The target was ribonuclease HII from a Bacillota bacterium, an enzyme that cuts RNA in RNA-DNA hybrids. The binding site lay across several helices, an exposed stretch of strand and a neighbouring loop. The binder was a 119-residue nanobody, numbered here sequentially along its chain rather than by an antibody scheme.

Target sequence: MAKWQLEQELMNNGFTLVGGCDEVGRGPLAGPVVAAVTVFKDCRLEGLRDSKRLADKRRRQLSREICAQAVAVGIGVVQNETIDRVNILEATRLAMLSAWRHLHTKAGYLLIDAVDLPSLEGVVPCRSLVRGDQHCASIAAASIIAKVYRDKLMQHYHRLYPMYGFAANKGYPTAEHRAALQEHGPSPIHRRSFNGVETK

Starting nanobody: QVQLVESGGGLVQPGGSLRLSCAASGSFSSVRYVGWYRQAPGEQRESVASMDDDGNIYYADSVKGRFTISRDNAKNTVALQMNSLKPEDTAVYYCHAFIELRGELRSYWGQGTQVTVSS

Folding the sequences together gives this model.
Amino acid sequence: MAKWQLEQELMNNGFTLVGGCDEVGRGPLAGPVVAAVTVFKDCRLEGLRDSKRLADKRRRQLSREICAQAVAVGIGVVQNETIDRVNILEATRLAMLSAWRHLHTKAGYLLIDAVDLPSLEGVVPCRSLVRGDQHCASIAAASIIAKVYRDKLMQHYHRLYPMYGFAANKGYPTAEHRAALQEHGPSPIHRRSFNGVETK
Amino acid sequence: QVQLVESGGGLVQPGGSLRLSCAASGSFSSVRYVGWYRQAPGEQRESVASMDDDGNIYYADSVKGRFTISRDNAKNTVALQMNSLKPEDTAVYYCHAFIELRGELRSYWGQGTQVTVSS
């Protein structure tokens, strides 16, 4: 389970609002990358862990509880066209920055999963943590929000492009998704710069 | 500005029923979750029932089979039908909504409605 230890230490040291930031969707062949920032004033929510280790029902329940406890939750979405134009790392940074900028209440310290955000230097104290979603509850909360949000987007895209299996695979390179790419070619939401997406 | 207003609370005997209603007003893009929390004196606020925008429904174990959440999108209302009420259901019940607006997901709470189950 992710813990509140670092967040509590920061709050004890005068950072009354602590944020966690994470993204979902770096690996898929299709769809956007989505980032979230979750801002907290206390450390009471239990059961947080990285979003991929949670059953879907539990993840949705925790998403509701995160929203009930958080001071603010920001979302950033960066589409496949931008991912192709810049690259997945810079697109992830853009999504995280967008999530930050959407907040009506900013955190005084931001904990980020694995990715540095140079655009926030001098704006807010930040700390990037390897596997932060496994260790920090605020980052785990952001991963859950981002995952629930992105999964809903991919369910919408499944209704538009049902041949690729997006409802189940969420755009990830499963055998069925690769077979659909071979048969039908890429959809408008495929990341054409990613290996295996252009069929010929 | 979003406002949530609860109604339908009151005093009821054990085994009785009540129907709570929550009306939402104001400007918003979409409602991601809506549901009910409750808080008894001296206790933490707890989740009772919720519904997401896909229609998935969640109930606390203590109320499963007795409470039913429903939503009327045309009226912007959510209801909680509470059957087979027990004294331990006594609490202030709060409507809660998680709403997306301009790239932000925001939590809104009603002021609460008292439910008292006693003879």
């Amino acid at each position: 389970m992710a813990k509140w230890q670092l967040e509590q230490e920061l709050m004890n040291n005068g950072f009354t609002l602590v944020g966690g930031c994470d993204e979902v969707g770096r690996g898929p062949l299709a769809g956007p990358v989505v980032a979230a920032v979750t801002v907290f004033k206390d450390c009471r929510l239990e059961g947080l862990r990285d979003s991929k280790r949670l059953a879907d029902k539990r993840r949705r329940q925790l998403s509701r509880e995160i929203c009930a406890q958080a001071v603010a939750v920001g979302i950033g979405v960066v589409q496949n066209e931008t991912i192709d134009r810049v690259n997945i790392l810079e697109a992830t940074r853009l999504a995280m920055l967008s999530a930050w900028r959407h907040l009506h209440t900013k955190a005084g310290y931001l904990l980020i999963d694995a990715v540095d955000l140079p655009s926030l230097e001098g704006v807010v104290p930040c700390r990037s943590l390897v596997r932060g979603d496994q260790h920090c509850a605020s980052i785990a909360a952001a991963s859950i929000i981002a995952k629930v949000y992105r999964d809903k987007l991919m369910q919408h895209y499944h209704r538009l492009y049902p041949m690729y299996g997006f409802a189940a695979n969420k755009g990830y390179p499963t055998a069925e998704h690769r077979a659909a790419l071979q048969e039908h070619g890429p959809s408008p939401i495929h990341r054409r710069s990613f290996n295996g997406v252009e069929t010929k | 500005q979003v406002q949530l207003v609860e109604s339908g609370g009151g005093l009821v005997q054990p085994g009785g029923s009540l129907r709570l209603s929550c009306a939402a007003s104001g400007s918003f893009s979409s409602v991601r979750y809506v549901g009910w929390y409750r808080q008894a004196p001296g206790e933490q606020r707890e989740s009772v029932a919720s519904m997401d925008d896909d229609g998935n429904i969640y109930y606390a174990d203590s109320v499963k089979g007795r409470f039913t959440i429903s939503r009327d999108n045309a009226k912007n209302t959510v209801a909680l039908q509470m059957n087979s009420l027990k004294p331990e259901d006594t609490a202030v019940y709060y409507c809660h909504a998680f709403i997306e607006l301009r790239g932000e997901l925001r939590s809104y709470w009603g002021q609460g409605t008292q439910v008292t189950v006693s003879s």

At the start, the binder's CDR2 loop faced the target's basic residues Arg60, Arg64 and Lys152, while CDR1 touched Arg64 and Tyr149. CDR3 ran along the target strand from Val73 to Ile75 and reached the loop bearing His104.

All structures here, and all effects on binding inferred from them, were computed rather than measured. Each mutant was made from, and compared with, the best design up to that point, called the working design.

## Mutant 1: position 106

Changing arginine 106 to asparagine made the binder far less likely to bind, by the model. This CDR3 arginine had rested against the target's His104. Asparagine is shorter and uncharged, so it may have failed to replace that packing, but the mutant could not be placed reliably enough to tell. Arg106 stayed.

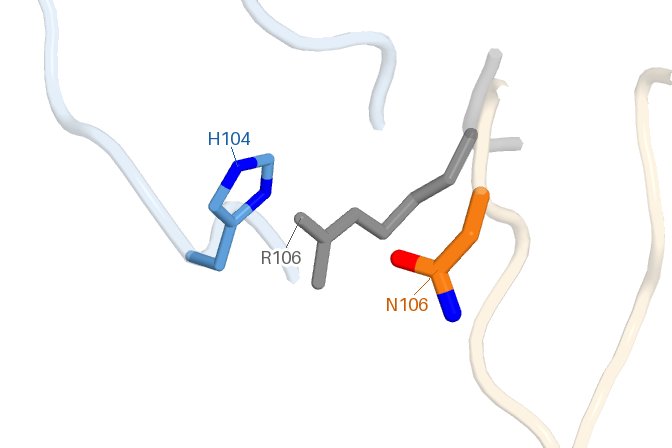
Arginine 106 to asparagine near target His104, with the mutant laid onto the earlier pose (old side chain gray, new one orange, target residues blue). The close-ups each come from a single predicted structure, whose polar contacts are dashed; only those that persist from model to model count as bonds in the text.

## Mutant 2: position 56

With asparagine 56 changed to leucine, predicted affinity was higher. The CDR2 asparagine had only grazed the target's Arg60, whereas leucine lay against both Lys57 and Arg60. Lysine and arginine carry their charges on hydrocarbon stems, which probably gave leucine a suitable surface. The binder's Asp54 also gained a salt bridge to Arg60. This mutant became the working design.

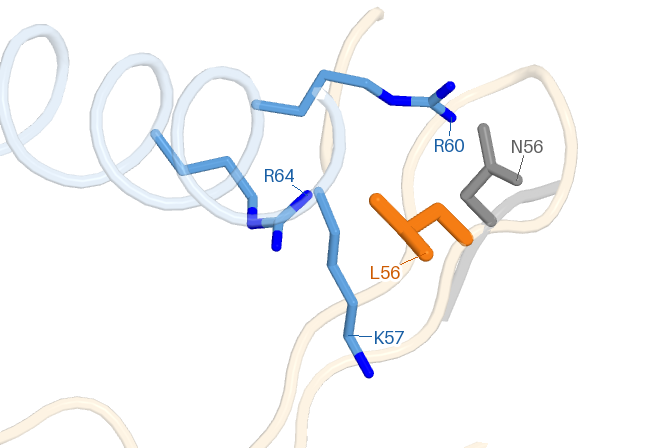
Asparagine 56 to leucine, with target Lys57, Arg60 and Arg64.

## Mutant 3: positions 50 and 58

Serine 50 to asparagine, together with tyrosine 58 to phenylalanine, was predicted to bind far worse. In CDR2, Ser50 had hydrogen-bonded to the target's Arg64, and Tyr58 had lain against its Gln61. The larger asparagine may have fitted poorly beside the arginine, but no dependable structure emerged, and either edit could have been responsible. Neither was kept.

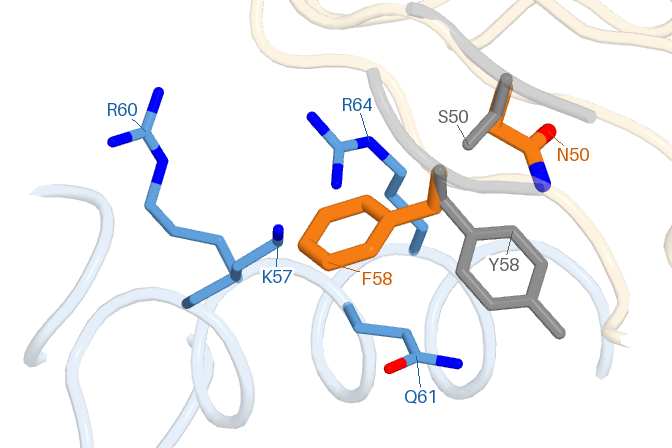
Serine 50 to asparagine and tyrosine 58 to phenylalanine, with target Lys57, Arg60, Gln61 and Arg64.

## Mutant 4: positions 102 and 103

Pairing arginine 102 to proline with glycine 103 to aspartate gave a much lower predicted affinity. The binder's Arg102 had hardly contacted the target, but Gly103 had made a backbone hydrogen bond to the backbone of target Ile75. Proline restricts the chain, and aspartate lacks glycine's flexibility, so either could have distorted this part of CDR3. The mutant's position on the target was uncertain, and both edits were dropped.

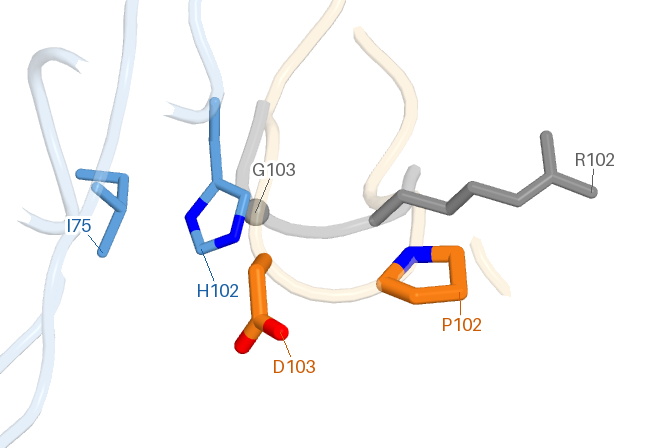
Arginine 102 to proline and glycine 103 to aspartate, with target Ile75 and His102.

## Mutant 5: positions 33 and 103

The mutant carrying tyrosine 33 to valine and glycine 103 to asparagine was much less likely to bind, by the model. Valine removed the CDR1 ring that had covered the target's Arg64, and again no trustworthy complex was predicted. Two replacements of Gly103 had now fared badly, suggesting that its backbone bond favored a residue without a side chain, although neither was tested alone. The working design was unchanged.

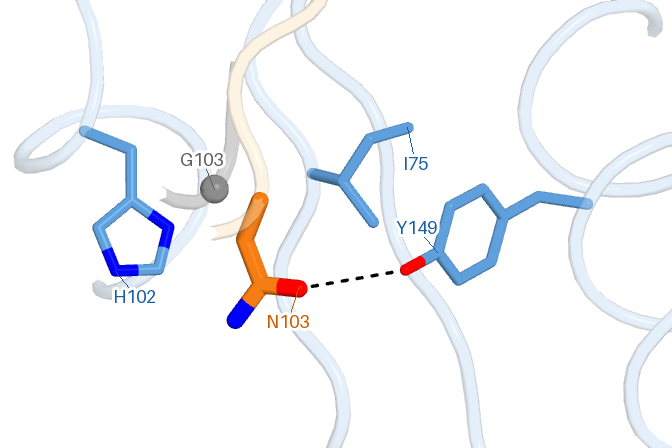
Glycine 103 to asparagine, with target Ile75, His102 and Tyr149.

## Mutant 6: positions 56 and 105

Leucine 56 to isoleucine and leucine 105 to tyrosine together lowered predicted affinity. Isoleucine, which branches closer to the backbone, lost the contact with target Lys57 and only brushed Arg60. In CDR3, Tyr105 kept leucine's packing on target Cys67, Val73 and Ile75 and its backbone bond to Val73, and also reached Ile145. The binder's Trp109, however, came away from target Ala68. The lost packing may have outweighed the gain, and both leucines were retained.

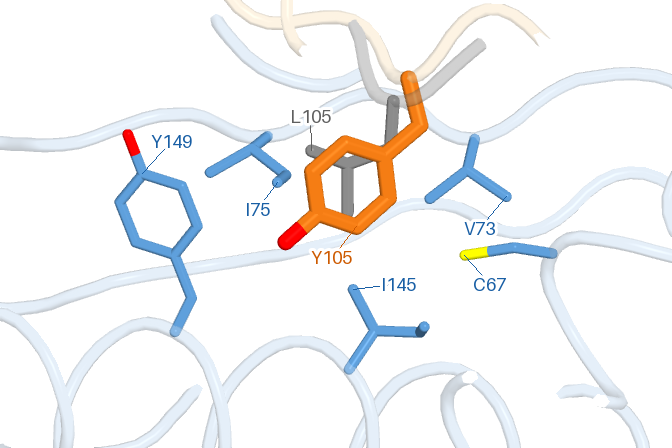
Leucine 105 to tyrosine, with target Cys67, Val73, Ile75, Ile145 and Tyr149.

## Mutant 7: positions 33 and 56

Combining tyrosine 33 to phenylalanine with leucine 56 to asparagine gave a design predicted to bind worse. Phenylalanine still lay on the target's Arg64, as tyrosine had. Asparagine gave up the packing on target Lys57 and Arg60, and the salt bridge from binder Asp54 to Arg60 disappeared. Undoing the edit of mutant 2 could account for the decline, leaving the value of the Tyr33 hydroxyl unsettled. The mutant was set aside.

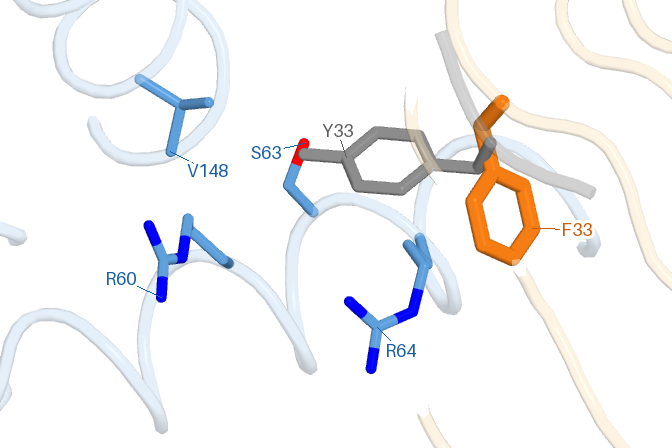
Tyrosine 33 to phenylalanine, with target Arg60, Ser63, Arg64 and Val148.

## Mutant 8: positions 58 and 105

Predicted affinity was far lower after tyrosine 58 to lysine and leucine 105 to valine. The complex was too uncertain for new contacts to be read. Lysine would have brought a positive charge near the target's Lys57, Arg60 and Arg64, while valine may have been too short for leucine's hydrophobic patch. Neither edit went forward.

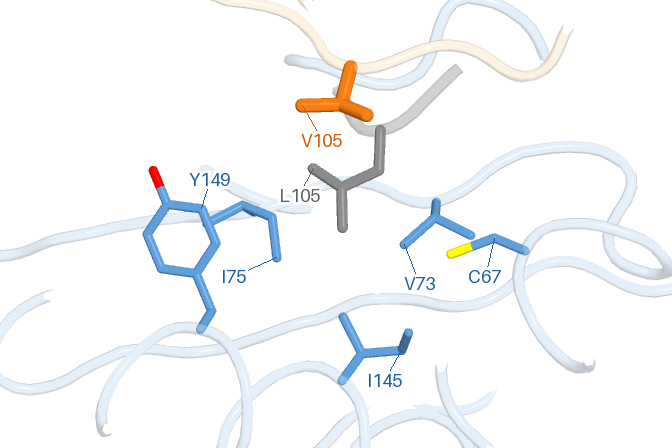
Leucine 105 to valine, with the mutant laid onto the earlier pose beside target Cys67, Val73, Ile75, Ile145 and Tyr149.

## Mutant 9: positions 50 and 107

When serine 50 to histidine was joined by serine 107 to valine, the binder was predicted to bind much worse. Histidine still touched the target's Arg64 but lost serine's hydrogen bond to it. In CDR3, valine packed against target Cys67, which serine had only skimmed. Together with mutant 3, this hinted that a small hydroxyl suited position 50, though valine could have shared the blame. Both serines stayed.

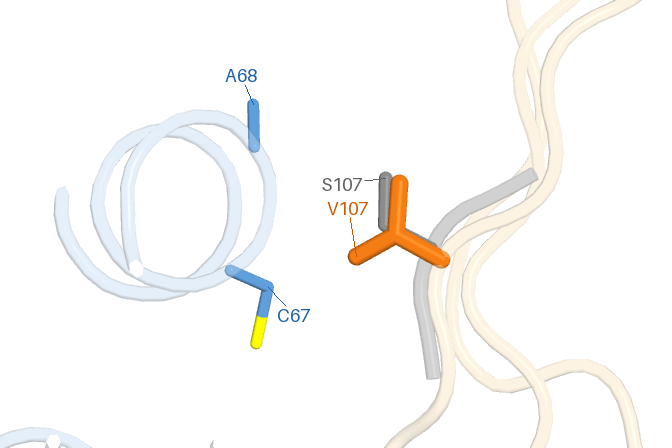
Serine 107 to valine, with target Cys67 and Ala68.

## Mutant 10: position 100

Glutamate 100 to asparagine left the design far less likely to bind, by the model. Both residues hydrogen-bonded from CDR3 to the target's Tyr149, but only glutamate also packed against it. Its extra length, and perhaps its negative charge near a basic surface, seemed to matter, since keeping the hydrogen bond was not enough. Glu100 was retained.

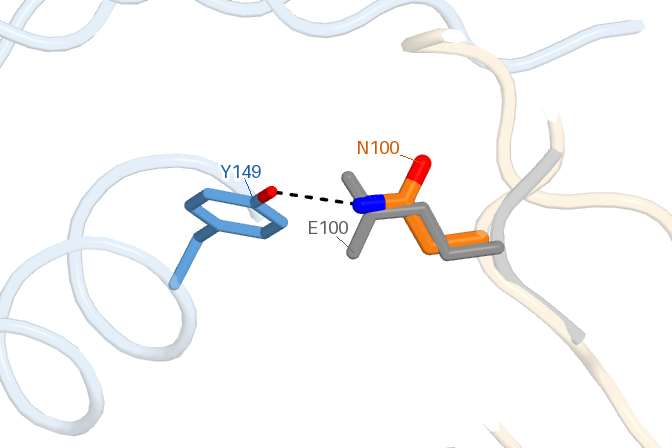
Glutamate 100 to asparagine, with target Tyr149.

## Mutant 11: positions 58 and 98

Predicted affinity was far higher after tyrosine 58 to aspartate and phenylalanine 98 to leucine. Where tyrosine had leaned on the target's Gln61, aspartate formed salt bridges with both Arg60 and Arg64. In CDR3, Leu98 preserved phenylalanine's contact with target Cys67.

Nearby contacts rearranged: binder Asp52 and Asp54 released Arg60, Asp52 paired with target Lys152, and binder His96 left target Ala68. Placing an acid between two arginines was the likeliest source of the gain, though the edits were not separated. Both entered the working design.

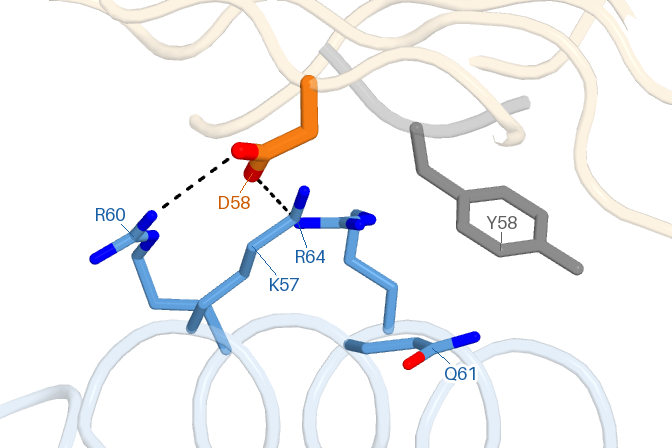
Tyrosine 58 to aspartate, with target Lys57, Arg60, Gln61 and Arg64.

## Mutant 12: positions 104 and 105

The pair glutamate 104 to phenylalanine and leucine 105 to isoleucine was predicted to bind far worse. Glu104 had packed along target His102, Leu103 and His104, hydrogen-bonding to both the backbone and side chain of His104. Phenylalanine, lacking polar side-chain atoms, touched only His102. Ile105 reached target Tyr149 but lost its packing and backbone bond with Val73.

Farther off, binder Arg32 stopped packing on Tyr149, and the salt bridges from Asp52 to target Lys152 and Asp58 to target Arg60 vanished. Loosening CDR3 may have shifted the whole binder. Both edits were discarded.

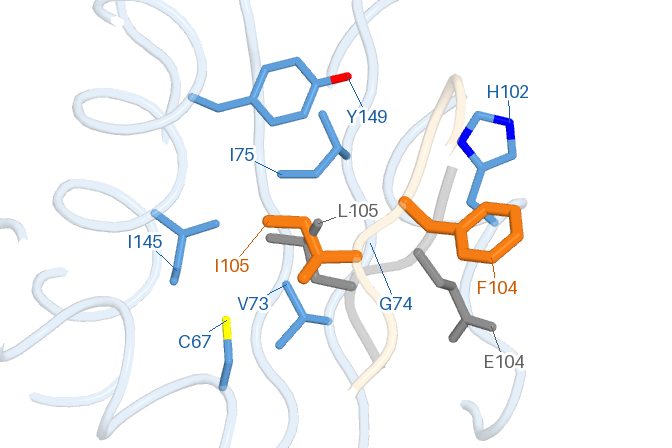
Glutamate 104 to phenylalanine and leucine 105 to isoleucine, with target Cys67, Val73, Gly74, Ile75, His102, Ile145 and Tyr149.

## Mutant 13: positions 32 and 54

Arginine 32 to tyrosine, along with aspartate 54 to glutamine, made the design more likely to bind, by the model. In CDR1, Arg32 had contacted the target's Tyr149 but carried a positive charge near Lys152. Tyrosine packed on both and hydrogen-bonded to the backbone of Tyr149. Gln54 traded aspartate's salt bridges to target Lys152 and Arg159 for hydrogen bonds to the Lys152 backbone and to Arg159, against which it also packed.

The binder's Asp58, Tyr59 and Asp61 all gained contacts with target Lys57, while Ser107 lost a hydrogen bond to the backbone of target Cys67. Closer packing and less repulsion plausibly made up for the lost salt bridges. The two edits were carried forward together.

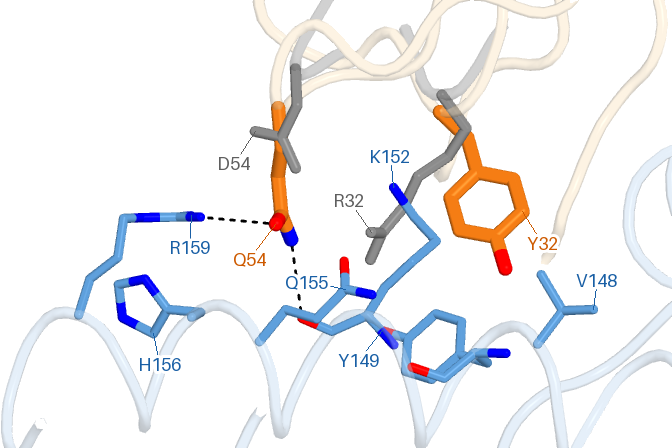
Arginine 32 to tyrosine and aspartate 54 to glutamine, with target Val148, Tyr149, Lys152, Gln155, His156 and Arg159.

## Mutant 14: positions 54 and 58

With glutamine 54 to aspartate and aspartate 58 to tryptophan, predicted affinity was lower. Asp54 paired with the target's Arg60 and gave up glutamine's bonds to Lys152 and Arg159. Tryptophan lay against target Lys57 and Gln61 but could not replace the two arginine salt bridges.

Binder Asp52 regained Arg60, and His96 and Trp109 packed on target Ala68. Against that, Tyr32 lost its hydrogen bond, and Tyr59 and Asp61 lost their bonds to Lys57. The result fitted a preference for an acid at position 58, without isolating it. The working design stood.

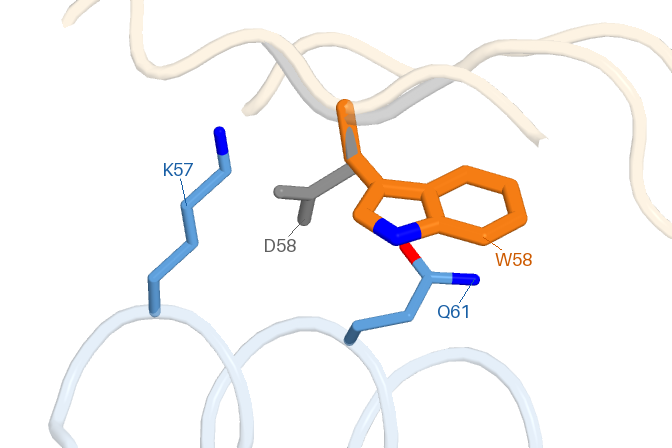
Aspartate 58 to tryptophan, with the old binder laid onto the new pose beside target Lys57 and Gln61.

## Mutant 15: positions 54 and 107

Introducing glutamine 54 to tryptophan and serine 107 to tyrosine produced a mutant predicted to bind much worse. Tryptophan packed on target Arg60 and Lys152 but made neither of glutamine's hydrogen bonds. Tyr107 spread over target Arg64, Cys67 and Ala68, bonding to the Arg64 backbone.

Binder Asp52 and Asp53 gained contacts with Arg60 and Lys152, respectively, yet Ser50 lost Arg64 entirely and Tyr32 lost its hydrogen bond. The bulky rings may have displaced better-matched partners. Neither was adopted.

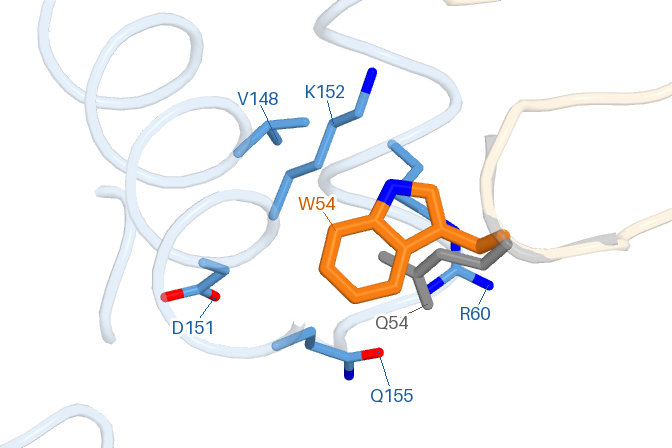
Glutamine 54 to tryptophan, with the old binder laid onto the new pose beside target Arg60, Val148, Asp151, Lys152 and Gln155.

## Mutant 16: positions 32 and 105

Tyrosine 32 to phenylalanine plus leucine 105 to phenylalanine lowered predicted affinity sharply. Phe32 added packing on target Val148 but, having no hydroxyl, lost the bond to the Tyr149 backbone. Phe105 kept leucine's contacts and added target Tyr149, while binder Leu98 came off target Arg64. The missing bond or crowding by the larger ring may have contributed, but the contacts did not fully explain so large a drop. Both edits were rejected.

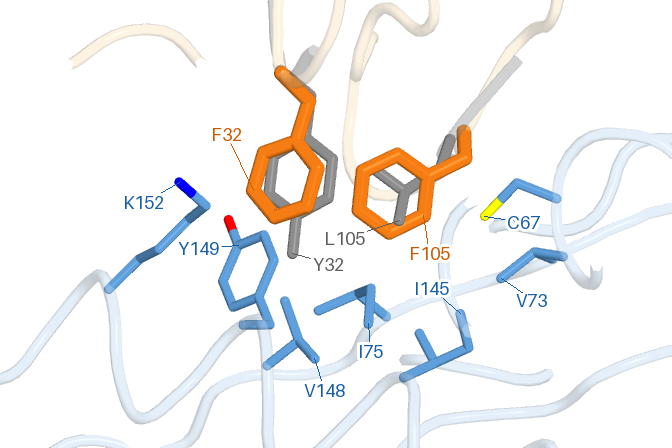
Tyrosine 32 to phenylalanine and leucine 105 to phenylalanine, with target Cys67, Val73, Ile75, Ile145, Val148, Tyr149 and Lys152.

## The resulting design

Mutant 13 was the best design overall, with a confidently modelled interface and a far higher predicted affinity than the start. It carried five edits: arginine 32 to tyrosine, aspartate 54 to glutamine, asparagine 56 to leucine, tyrosine 58 to aspartate and phenylalanine 98 to leucine.

Final nanobody: QVQLVESGGGLVQPGGSLRLSCAASGSFSSVYYVGWYRQAPGEQRESVASMDDQGLIDYADSVKGRFTISRDNAKNTVALQMNSLKPEDTAVYYCHALIELRGELRSYWGQGTQVTVSS

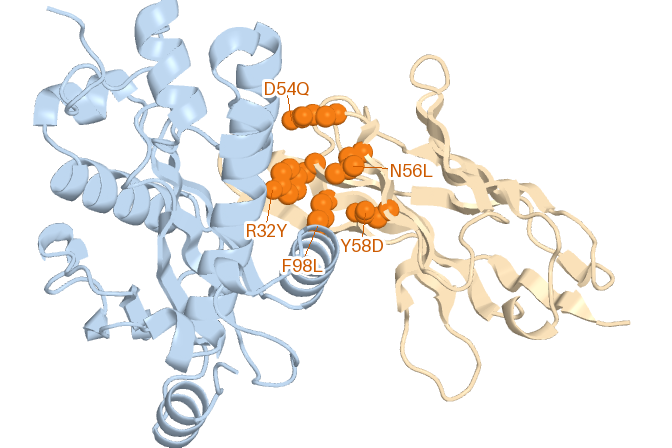
The whole final complex, with the target pale blue, the binder pale orange and side chains that differ from the start as orange spheres.

## What this target wants from a binder

On the basic helices, the predictions favored a mix of opposite charge, packing and hydrogen bonds. Binder Asp58 paired with target Arg60 and Arg64, Asp52 and Asp53 with Lys152, and Asp61 with Lys57. Leucine suited binder position 56, against Arg60, while a small hydroxyl at 50 and an aromatic ring at 33 met Arg64. Around target Tyr149, Lys152 and Arg159, the preferred side chains both packed and hydrogen-bonded: Tyr32, Gln54 and Glu100.

Along the target's strand and loop, the predictions favored leaving CDR3 positions 103 to 107 as they began. Gly103 and Leu105 supplied backbone bonds to target Ile75 and Val73, Leu105 covered the hydrophobic patch, and Glu104 and Arg106 engaged target His104.

The clearest things to avoid were asparagine at binder positions 100 and 106, each tested alone. Paired edits argued more tentatively against positive charge at 32 or 58, larger residues at 50, 103 or 107, and replacing Leu105. Extra bulk often added contacts without raising predicted affinity, so the predictions favored side chains that matched their partners while preserving the bonds around them.